# Antibody Fv design review: the U-box domain of Arabidopsis protein 53

The surface covered by this Fv lay on the U-box domain of putative U-box domain-containing protein 53 from Arabidopsis thaliana. It consisted mostly of loops, with short stretches of helix alongside, and mixed exposed hydrophobic side chains with charged and polar ones.

Target sequence: QPPSHFFCPLLKDVMKEPCIAADGYTYDRRAIEEWMENHRTSPVTNSPLQNVNLLPNHTLYAAIVEWRNRNQ

Starting Fv: VH: QVQLVQSGAEVKKPGSSVKVSCKASGGLSNVYRYSWVRQAPGQGLEYLGYIVILVRYINYNEKFKGRVTITADKSTSTAYMELSSLRSEDTAVYYCARFNILPLSADYDVDVWGQGTMVTVSS VL: DVVMTQSPLSLPVTLGQPASISCRSSQSLLPDDGDNDLNWFQQRPGQSPRRLIYKASNRASGVPDRFSGSGSGTDFTLKISRVEAEDVGVYYCMQDVYPPDTFGQGTKLEIK

Predicted structure:
């Protein structure tokens, strides 16, 4: 029912805090942070990550919150 | 290679709890989810929940309304499923299964299943 | 929950003949930017299930090429081009697009 791009690739469930990693993909912050503790590769592409910086995906977050409010 | 070995059969009374273990011979890895599925005698497969080891994320089938608890102990390489307030209709074989969560992984298509644990609930 | 409906529920087949199993989902399994996450499992008598097909049409490693999957959206099919004695068992479709994961009722394949 939720759009597929609301799902974290590492959790297979709707993200609580979407963040963009160096590979351009969005993950739940908690999941990608834990991944990067022991890995320096993209979970999606298996290519090296250039850095470990995360950028909040505010637009996706807003869309997820709106979806959740509509589906209380 | 990797095997999931489950605890042995159990006979339980209604109202009690059962905890089934699932030991992974190669350890519990972050890239996998460990799912629990049951099968009542002569019936189909029914999903109970899964745990993603990475952050111990757990998804439960709401049908069981908090009666299922899924946990994992990485130090012993063992996942657990506990079902409480047992009823006769909970009599089933309980399976654990492992799936890779990464779609582009070389072993994404590989599933590993435990041998099953028969749980019989009778008065 | 997404309801998965299989037909037929019982499938007697003559050795060497083709078999076809249908699975319909109550919602489209086609995500906005991905593949259908529709799986087919085989459970031989007395054994644990084993995945045959993932993402509707991809054969898992070690699965004979006589098994094929097709379909998209809400309608999916598993085909066995030539049934062999070892194919006896129950076949399940399963979706893992929308939590919780849900299975079809199963199709029991028998040799007649």
């Amino acid at each position: 029912q939720p759009p597929s791009h609301f799902f974290c690739p590492l959790l297979k469930d709707v993200m609580k805090e979407p963040c963009i990693a160096a590979d351009g993909y969005t993950y739940d912050r908690r999941a990608i942070e834990e991944w990067m503790e022991n890995h320096r590769t993209s979970p999606v592409t298996n290519s090296p990550l250039q850095n470990v910086n995360l950028l909040p995906n505010h637009t996706l977050y807003a869309a997820i919150v709106e979806w959740r409010n509509r589906n209380q | 290679q990797v095997q999931l070995v489950q605890s042995g059969a159990e006979v339980k009374k209604p109202g009690s709890s059962v905890k089934v273990s699932c030991k992974a011979s190669g350890g519990l890895s972050n890239v996998y989810r460990y799912s629990w599925v049951r099968q009542a005698p002569g019936q189909g497969l029914e999903y109970l929940g899964y745990i993603v080891i990475l952050v111990r994320y757990i998804n439960y089938n709401e049908k069981f309304k908090g009666r299922v608890t899924i946990t994992a102990d990485k130090s012993t390489s063992t996942a657990y499923m506990e079902l409480s307030s047992l009823r006769s209709e909970d009599t089933a074989v309980y399976y654990c299964a492992r799936f890779n969560i990464l779609p582009l992984s070389a072993d994404y298509d590989v599933d590993v299943w435990g041998q099953g644990t028969m749980v019989t609930v009778s008065s | 929950d997404v309801v998965m409906t299989q037909s037929p529920l019982s499938l007697p087949v003559t050795l060497g003949q083709p078999a076809s199993i249908s699975c319909r989902s109550s919602q489209s399994l086609l995500p906005d930017d991905g593949d259908n996450d529709l799986n087919w499992f085989q459970q031989r008598p007395g054994q644990s299930p084993r995945r045959l097909i993932y993402k509707a049409s991809n054969r898992a490693s070690g699965v004979p090429d006589r098994f094929s999957g097709s379909g998209s959206g809400t309608d999916f099919t598993l085909k066995i081009s030539r049934v062999e004695a070892e194919d006896v068992g129950v076949y399940y479709c399963m979706q893992d697009v929308y939590p919780p994961d849900t299975f079809g009722q199963g199709t029991k394949l028998e040799i007649k």

All structures and outcomes described here came from computation, and none was checked by experiment. Binder residues carry the prefix H: for the heavy chain or L: for the light chain, while target residues have no prefix. Numbering runs sequentially along each chain. Each trial was made on, and compared with, the best design at that point, called the template.

## CDR-H3 and the neighbouring loops

Trial 1 combined L to A at position H:104, D to S at position L:32 and D to I at position L:33, and ranked slightly higher than the start. The starting Fv could not be placed reliably on the target, so there were no earlier contacts to compare. In the variant, H:A104 of CDR-H3 rested against T45 and N46. In CDR-L1, L:S32 made a backbone hydrogen bond to S4 and another hydrogen bond to H5, while L:I33 had no consistent partner. Removing two negative charges may have helped that loop approach the target, but no single mutation could take the credit. All three entered the template.

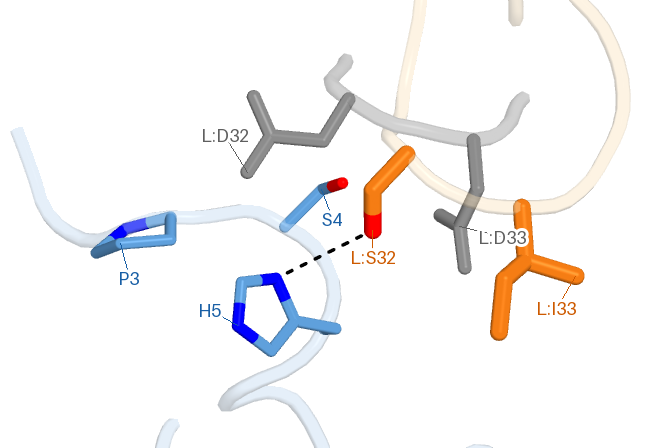
D to S at L:32 and D to I at L:33 are shown near P3, S4 and H5, with old side chains gray, new ones orange and target residues blue. In every panel, a dashed line is a polar contact in that particular model; a bond that most other predictions lack is treated as absent in the text.

Trial 2, V to I at position H:52 with V to Y at position H:55, ranked lower. In the template's CDR-H2, H:V52 only grazed L10 and L11, and H:V55 lay against R30 and E34. Both replacements added bulk, which may have crowded the loop, but the variant's placement was too uncertain to show this.

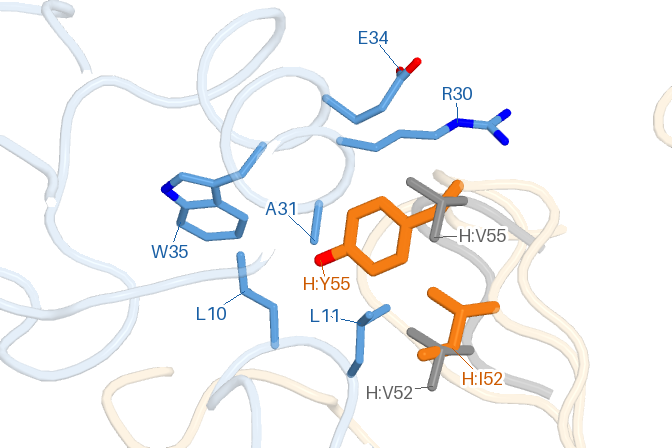
V to I at H:52 and V to Y at H:55 are shown with target L10, L11, R30, E34 and W35.

In trial 3, A to L at position H:104 and Y to Q at position H:108 left the ranking about the same. The leucine reached V44 as well as T45 and N46, whereas neither residue at H:108 engaged the target steadily. H:P103 gained contacts with P43 and V44, and L:I33 with V44, but H:V31 lost W35 and H:L54 lost L10 and W35. Packing seemed to have been traded between two patches, and the template was kept.

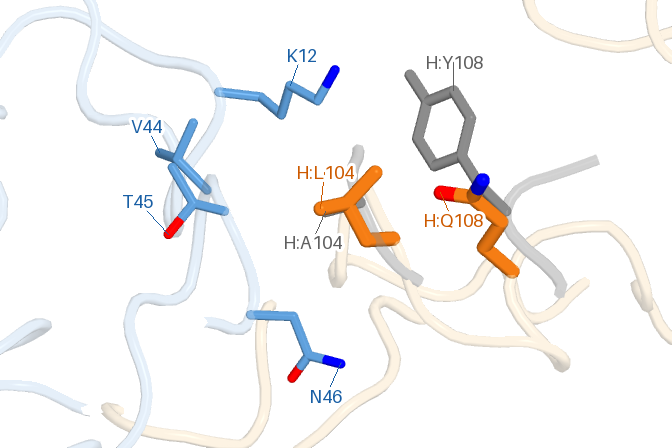
A to L at H:104 and Y to Q at H:108 appear with target K12, V44, T45 and N46.

## The nonpolar contacts around W35 and F7

Trial 4 introduced L to T at position H:54, L to Y at position H:102 and P to D at position L:99, and it ranked lower. H:L54 had nestled among L10, A31, E34 and W35, H:L102 had touched W35 and P43, and L:P99 had leaned on F7. The variant had no dependable binding geometry. Each mutation brought a polar group to a largely nonpolar contact, a plausible cost, although their separate effects remained unknown.

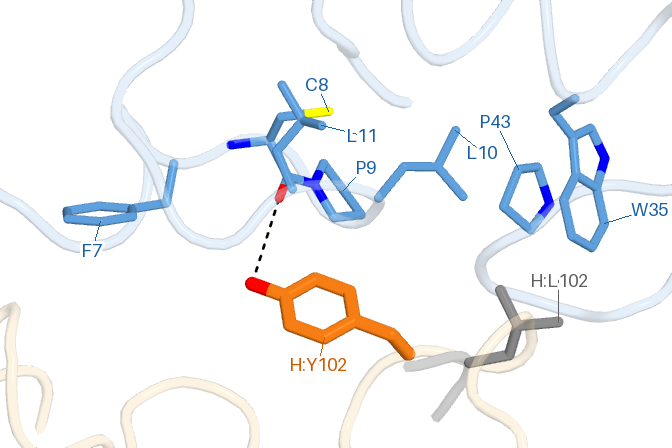
L to Y at H:102 is drawn with target residues including F7, L10, W35 and P43.

Trial 5 made one mutation, Y to F at position L:98, and ranked level with the template. The ring stayed on F7, and its other partner changed from Q1 to S4. Elsewhere, L:P99 picked up D13 and H:A104 lost T45. The tyrosine hydroxyl appeared dispensable, but the template was unchanged.

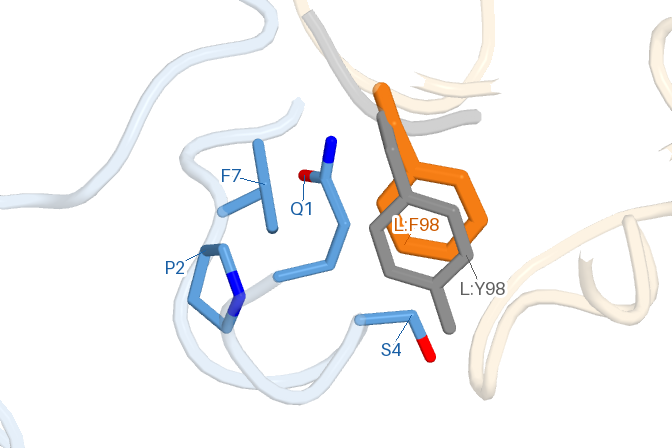
Y to F at L:98 is shown beside target Q1, P2, S4 and F7.

## The L11 to D13 loop and its surroundings

Trial 6 brought together V to G at position H:55, Y to H at position H:57 and I to P at position H:101, and ranked lower. In the template, H:V55 met R30 and E34, H:I101 met L10, and H:Y57 lay across L11 and D13 while hydrogen bonding to D13. No reliable complex emerged for the variant. Glycine loosens a backbone and proline restricts it, so altered loop shapes may have added to the loss of hydrophobic side chains.

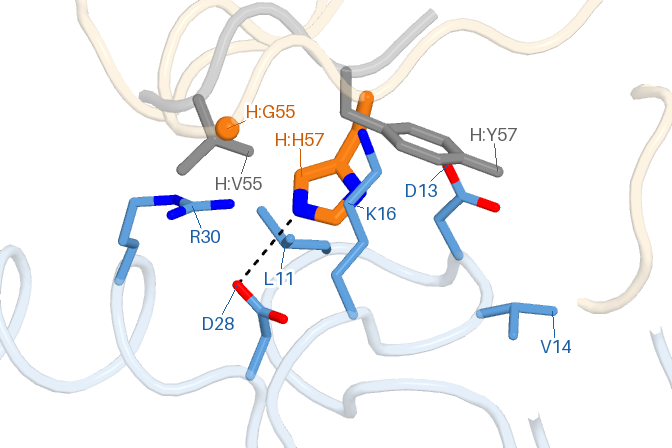
Y to H at H:57 and V to G at H:55 are shown near target L11, D13 and R30, with the old binder overlaid on the new pose.

With A to D at position H:104 and D to H at position L:96, trial 7 also ranked lower. L:D96 had formed both a salt bridge and a backbone hydrogen bond with K12, and H:A104 had sat against T45 and N46. The new contacts could not be established. Taking an acidic partner from K12 could explain the drop, as could placing a charge where alanine had packed.

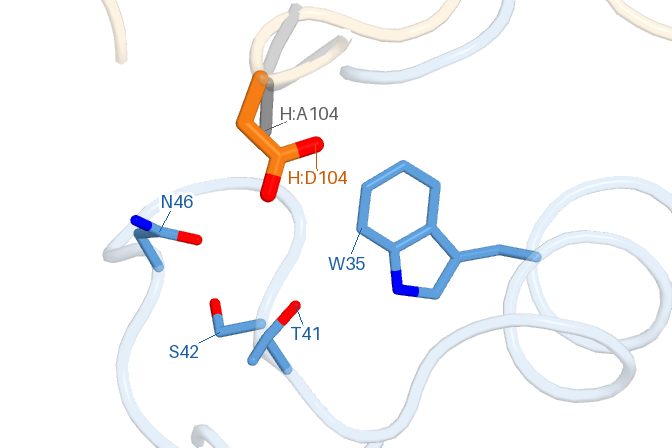
A to D at H:104 is shown near target W35, T41, S42 and N46, with the old binder overlaid on the new pose.

Trial 8 changed D to G at position L:35, V to L at position L:97 and Y to F at position L:98, with little effect on rank. Position L:35 lacked a steady partner before and after. L:L97 brushed S4 and F7 where valine had brushed only F7, and L:F98 added S4 to the tyrosine's contacts with Q1 and F7. The backbone hydrogen bond to S4 passed from L:S32 to L:P31. H:L102 gained L10 and L:I33 gained P9, while H:L54 lost A31 and W35. These shifts apparently balanced, and the variant was set aside.

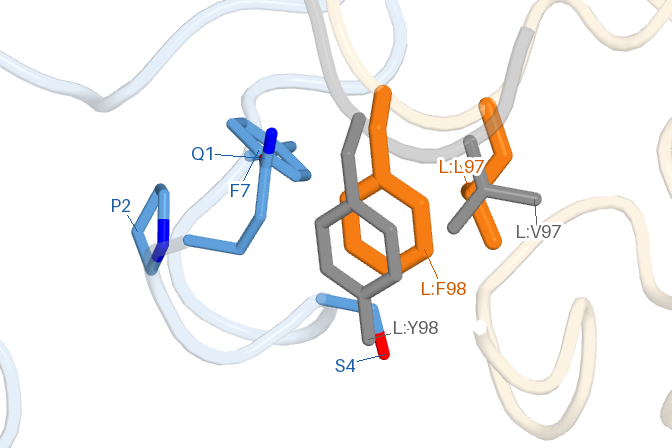
V to L at L:97 and Y to F at L:98 appear with target Q1, P2, S4 and F7.

Trial 9 carried R to V at position H:33, Y to M at position H:57 and Y to F at position L:98, and ranked about the same. Beforehand, H:R33 had only skimmed K12, H:Y57 had engaged L11 and D13, and L:Y98 had touched Q1 and F7. Methionine cannot donate the hydrogen bond that tyrosine made to D13, and the variant could not be positioned with confidence. The contacts did not explain why its rank held, and it was not adopted.

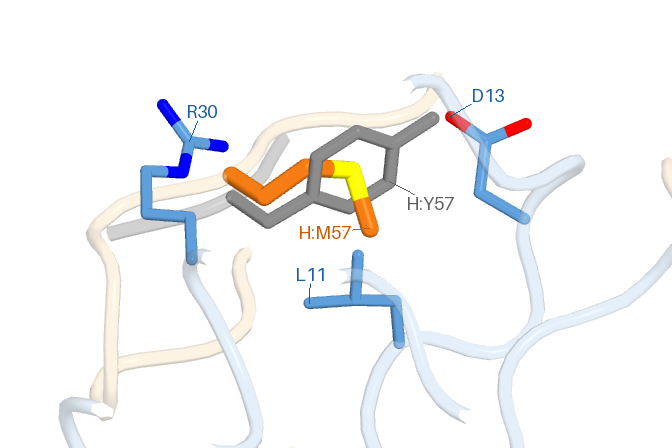
Y to M at H:57 is drawn with target L11, D13 and R30.

## CDR-H3 against the P43 to N46 loop

Trial 10, L to W at position H:102 alone, ranked lower. Leucine had fitted against W35 and P43, whereas the tryptophan variant had no trustworthy placement. Both side chains are hydrophobic, so size or shape was the likelier problem. The tyrosine in trial 4 was consistent with that reading, though it came with other mutations.

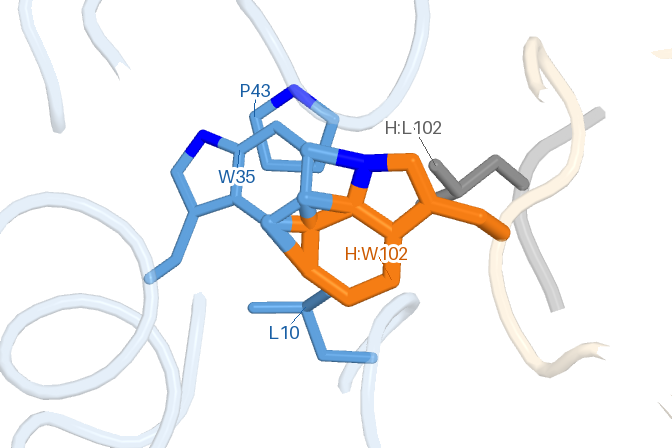
L to W at H:102 is shown with target L10, W35 and P43.

Pairing Y to H at position H:50 with A to W at position H:104 gave trial 11 a lower rank. H:Y50 had hydrogen bonded to the backbone of L11, and H:A104 had contacted T45 and N46. The variant's orientation was uncertain. The shorter histidine may have failed to reach the backbone, or tryptophan may have overfilled a site that had accommodated leucine.

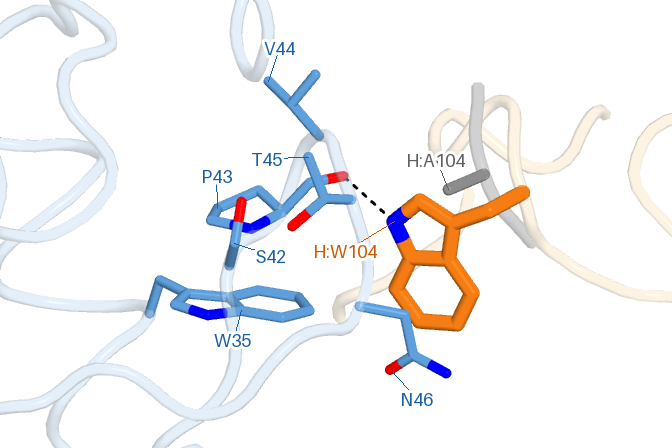
A to W at H:104 appears beside target W35 and residues S42 to N46.

## CDR-H2 between the L11 loop and the R30 helix

Trial 12 joined Y to H at position H:57 with Y to F at position L:98, and ranked far higher. Histidine preserved the packing against L11 and D13 and the hydrogen bond to D13, while L:F98 kept F7 and exchanged Q1 for S4. H:V52 now packed against L11, and H:V55 gained a backbone hydrogen bond to R30.

The light-chain mutation alone had been neutral in trial 5, so the gain pointed to histidine, by itself or together with phenylalanine. Its smaller ring may have let CDR-H2 settle closer while still bonding to D13. The same histidine had appeared in trial 6, where the accompanying mutations may have masked any benefit. Both mutations of trial 12 were carried forward.

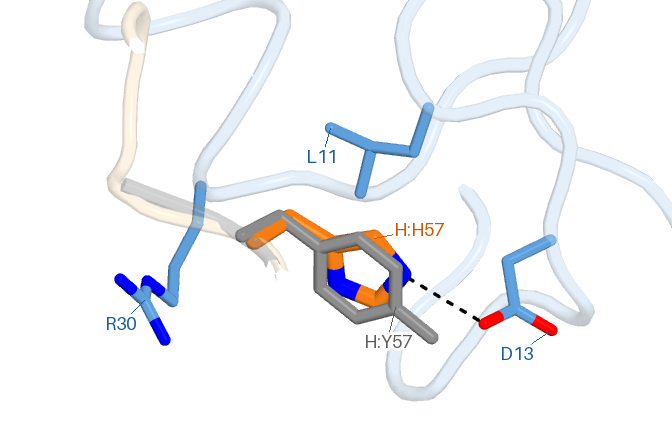
Y to H at H:57 is shown with target L11, D13 and R30.

In trial 13, V to A at position H:55 ranked on a par with the new template. Alanine retained the packing and backbone hydrogen bond to R30, and replaced packing against E34 with a backbone hydrogen bond. L:P99 also gained contact with D13. The two extra methyl groups of valine seemed to matter little, but valine stayed.

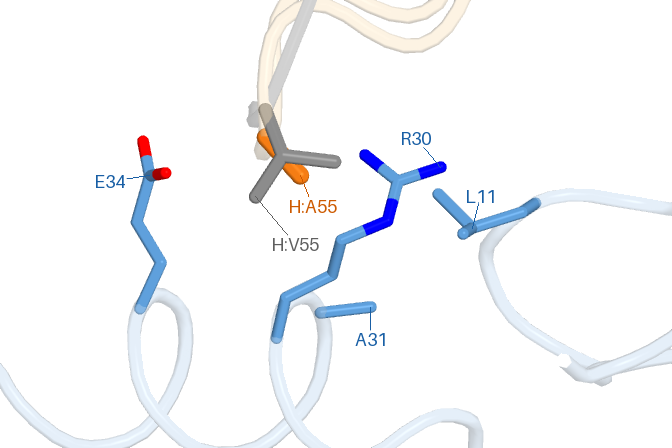
V to A at H:55 is drawn with target L11, R30, A31 and E34.

The ranking hardly moved in trial 14, which changed I to L at position H:53. Neither isomer made lasting contact with the target, which probably explained the tolerance. Elsewhere, L:D35 gained a salt bridge to K12, while the packing of H:V52 against L11, the H:V55 backbone bond to R30 and the packing of L:S32 against H5 were lost. Isoleucine was retained.

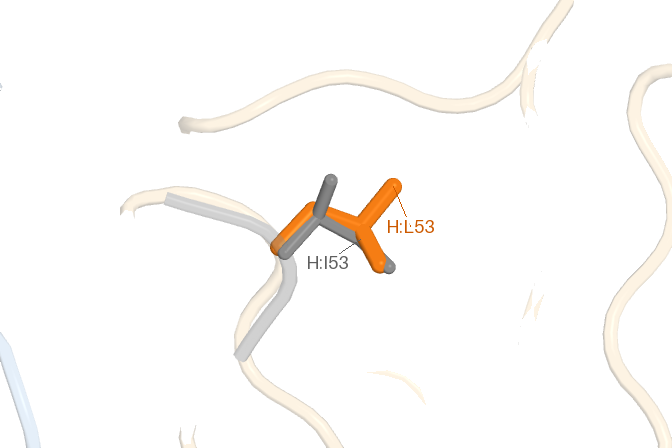
I to L at H:53 is shown, with no target residue near enough to be drawn.

Trial 15, Y in place of L at position H:54, ranked far lower. Leucine had bridged L10 and the helical residues A31, E34 and W35, and with tyrosine the Fv no longer had a well-defined position. This single mutation suggested a snug site, suited to a branched aliphatic side chain and unable to take a long, rigid ring with a polar tip.

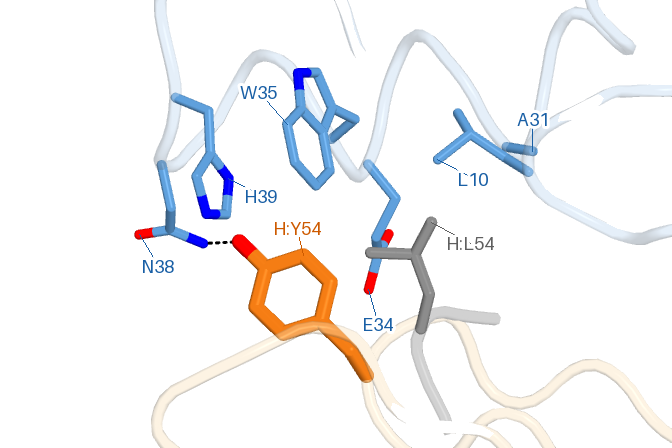
L to Y at H:54 appears among target L10, A31, E34, W35, N38 and H39.

Trial 16 changed Y to R at position H:50 and ranked higher. Tyrosine had hydrogen bonded to the backbones of L11 and K12, and arginine kept only the bond to K12. H:N59 lost its hydrogen bond to D13, and H:R33 came close to the like-charged K12. Arginine is a flexible donor that suits backbone carbonyls, but these contacts did not account for the improvement. The mutation was kept.

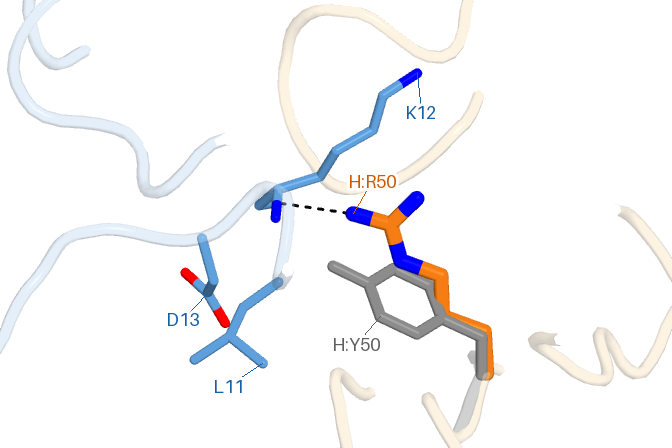
Y to R at H:50 is shown with target L11, K12 and D13.

## The whole interface

The design from trial 16 was the best overall and ranked far higher than the start, with a confidently predicted interface. It differed from the start by H:R50, H:H57, H:A104, L:S32, L:I33 and L:F98.

Final Fv: VH: QVQLVQSGAEVKKPGSSVKVSCKASGGLSNVYRYSWVRQAPGQGLEYLGRIVILVRHINYNEKFKGRVTITADKSTSTAYMELSSLRSEDTAVYYCARFNILPASADYDVDVWGQGTMVTVSS VL: DVVMTQSPLSLPVTLGQPASISCRSSQSLLPSIGDNDLNWFQQRPGQSPRRLIYKASNRASGVPDRFSGSGSGTDFTLKISRVEAEDVGVYYCMQDVFPPDTFGQGTKLEIK

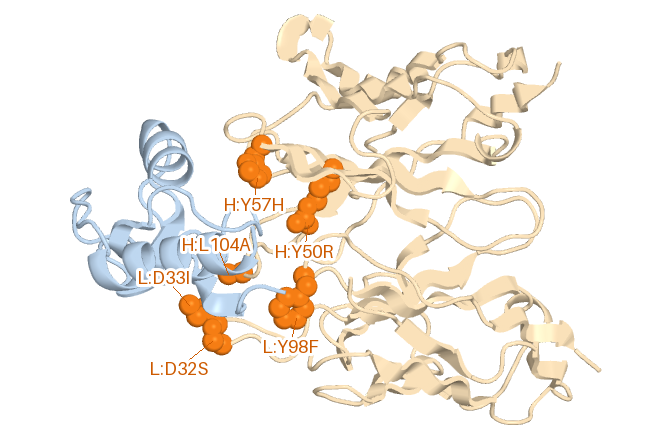
The whole final complex is shown with the target pale blue, the binder pale orange and side chains that differ from the start as orange spheres.

The predictions favored medium-sized aliphatic side chains around L10, W35 and P43, especially leucine at H:54 and H:102, with H:V31 also touching W35. Along L11 to D13, they favored histidine at H:57, which packed and hydrogen bonded, and arginine at H:50, which bonded to the backbone. L:D37 and L:D96 supplied modelled salt bridges to K12. F7 was covered by an aromatic ring at L:98 and proline at L:99, while L:S32 bonded to S4 and H5 and L:I33 rested on Y25.

There appeared to be some freedom for valine or alanine at H:55, isoleucine or leucine at H:53, and alanine or leucine at H:104. The predictions argued most clearly against large aromatics at H:54 and H:102. With less certainty, because the mutations came in groups, they also disfavored aspartate or tryptophan at H:104, glycine or tyrosine at H:55, proline at H:101 and loss of the acid at L:96.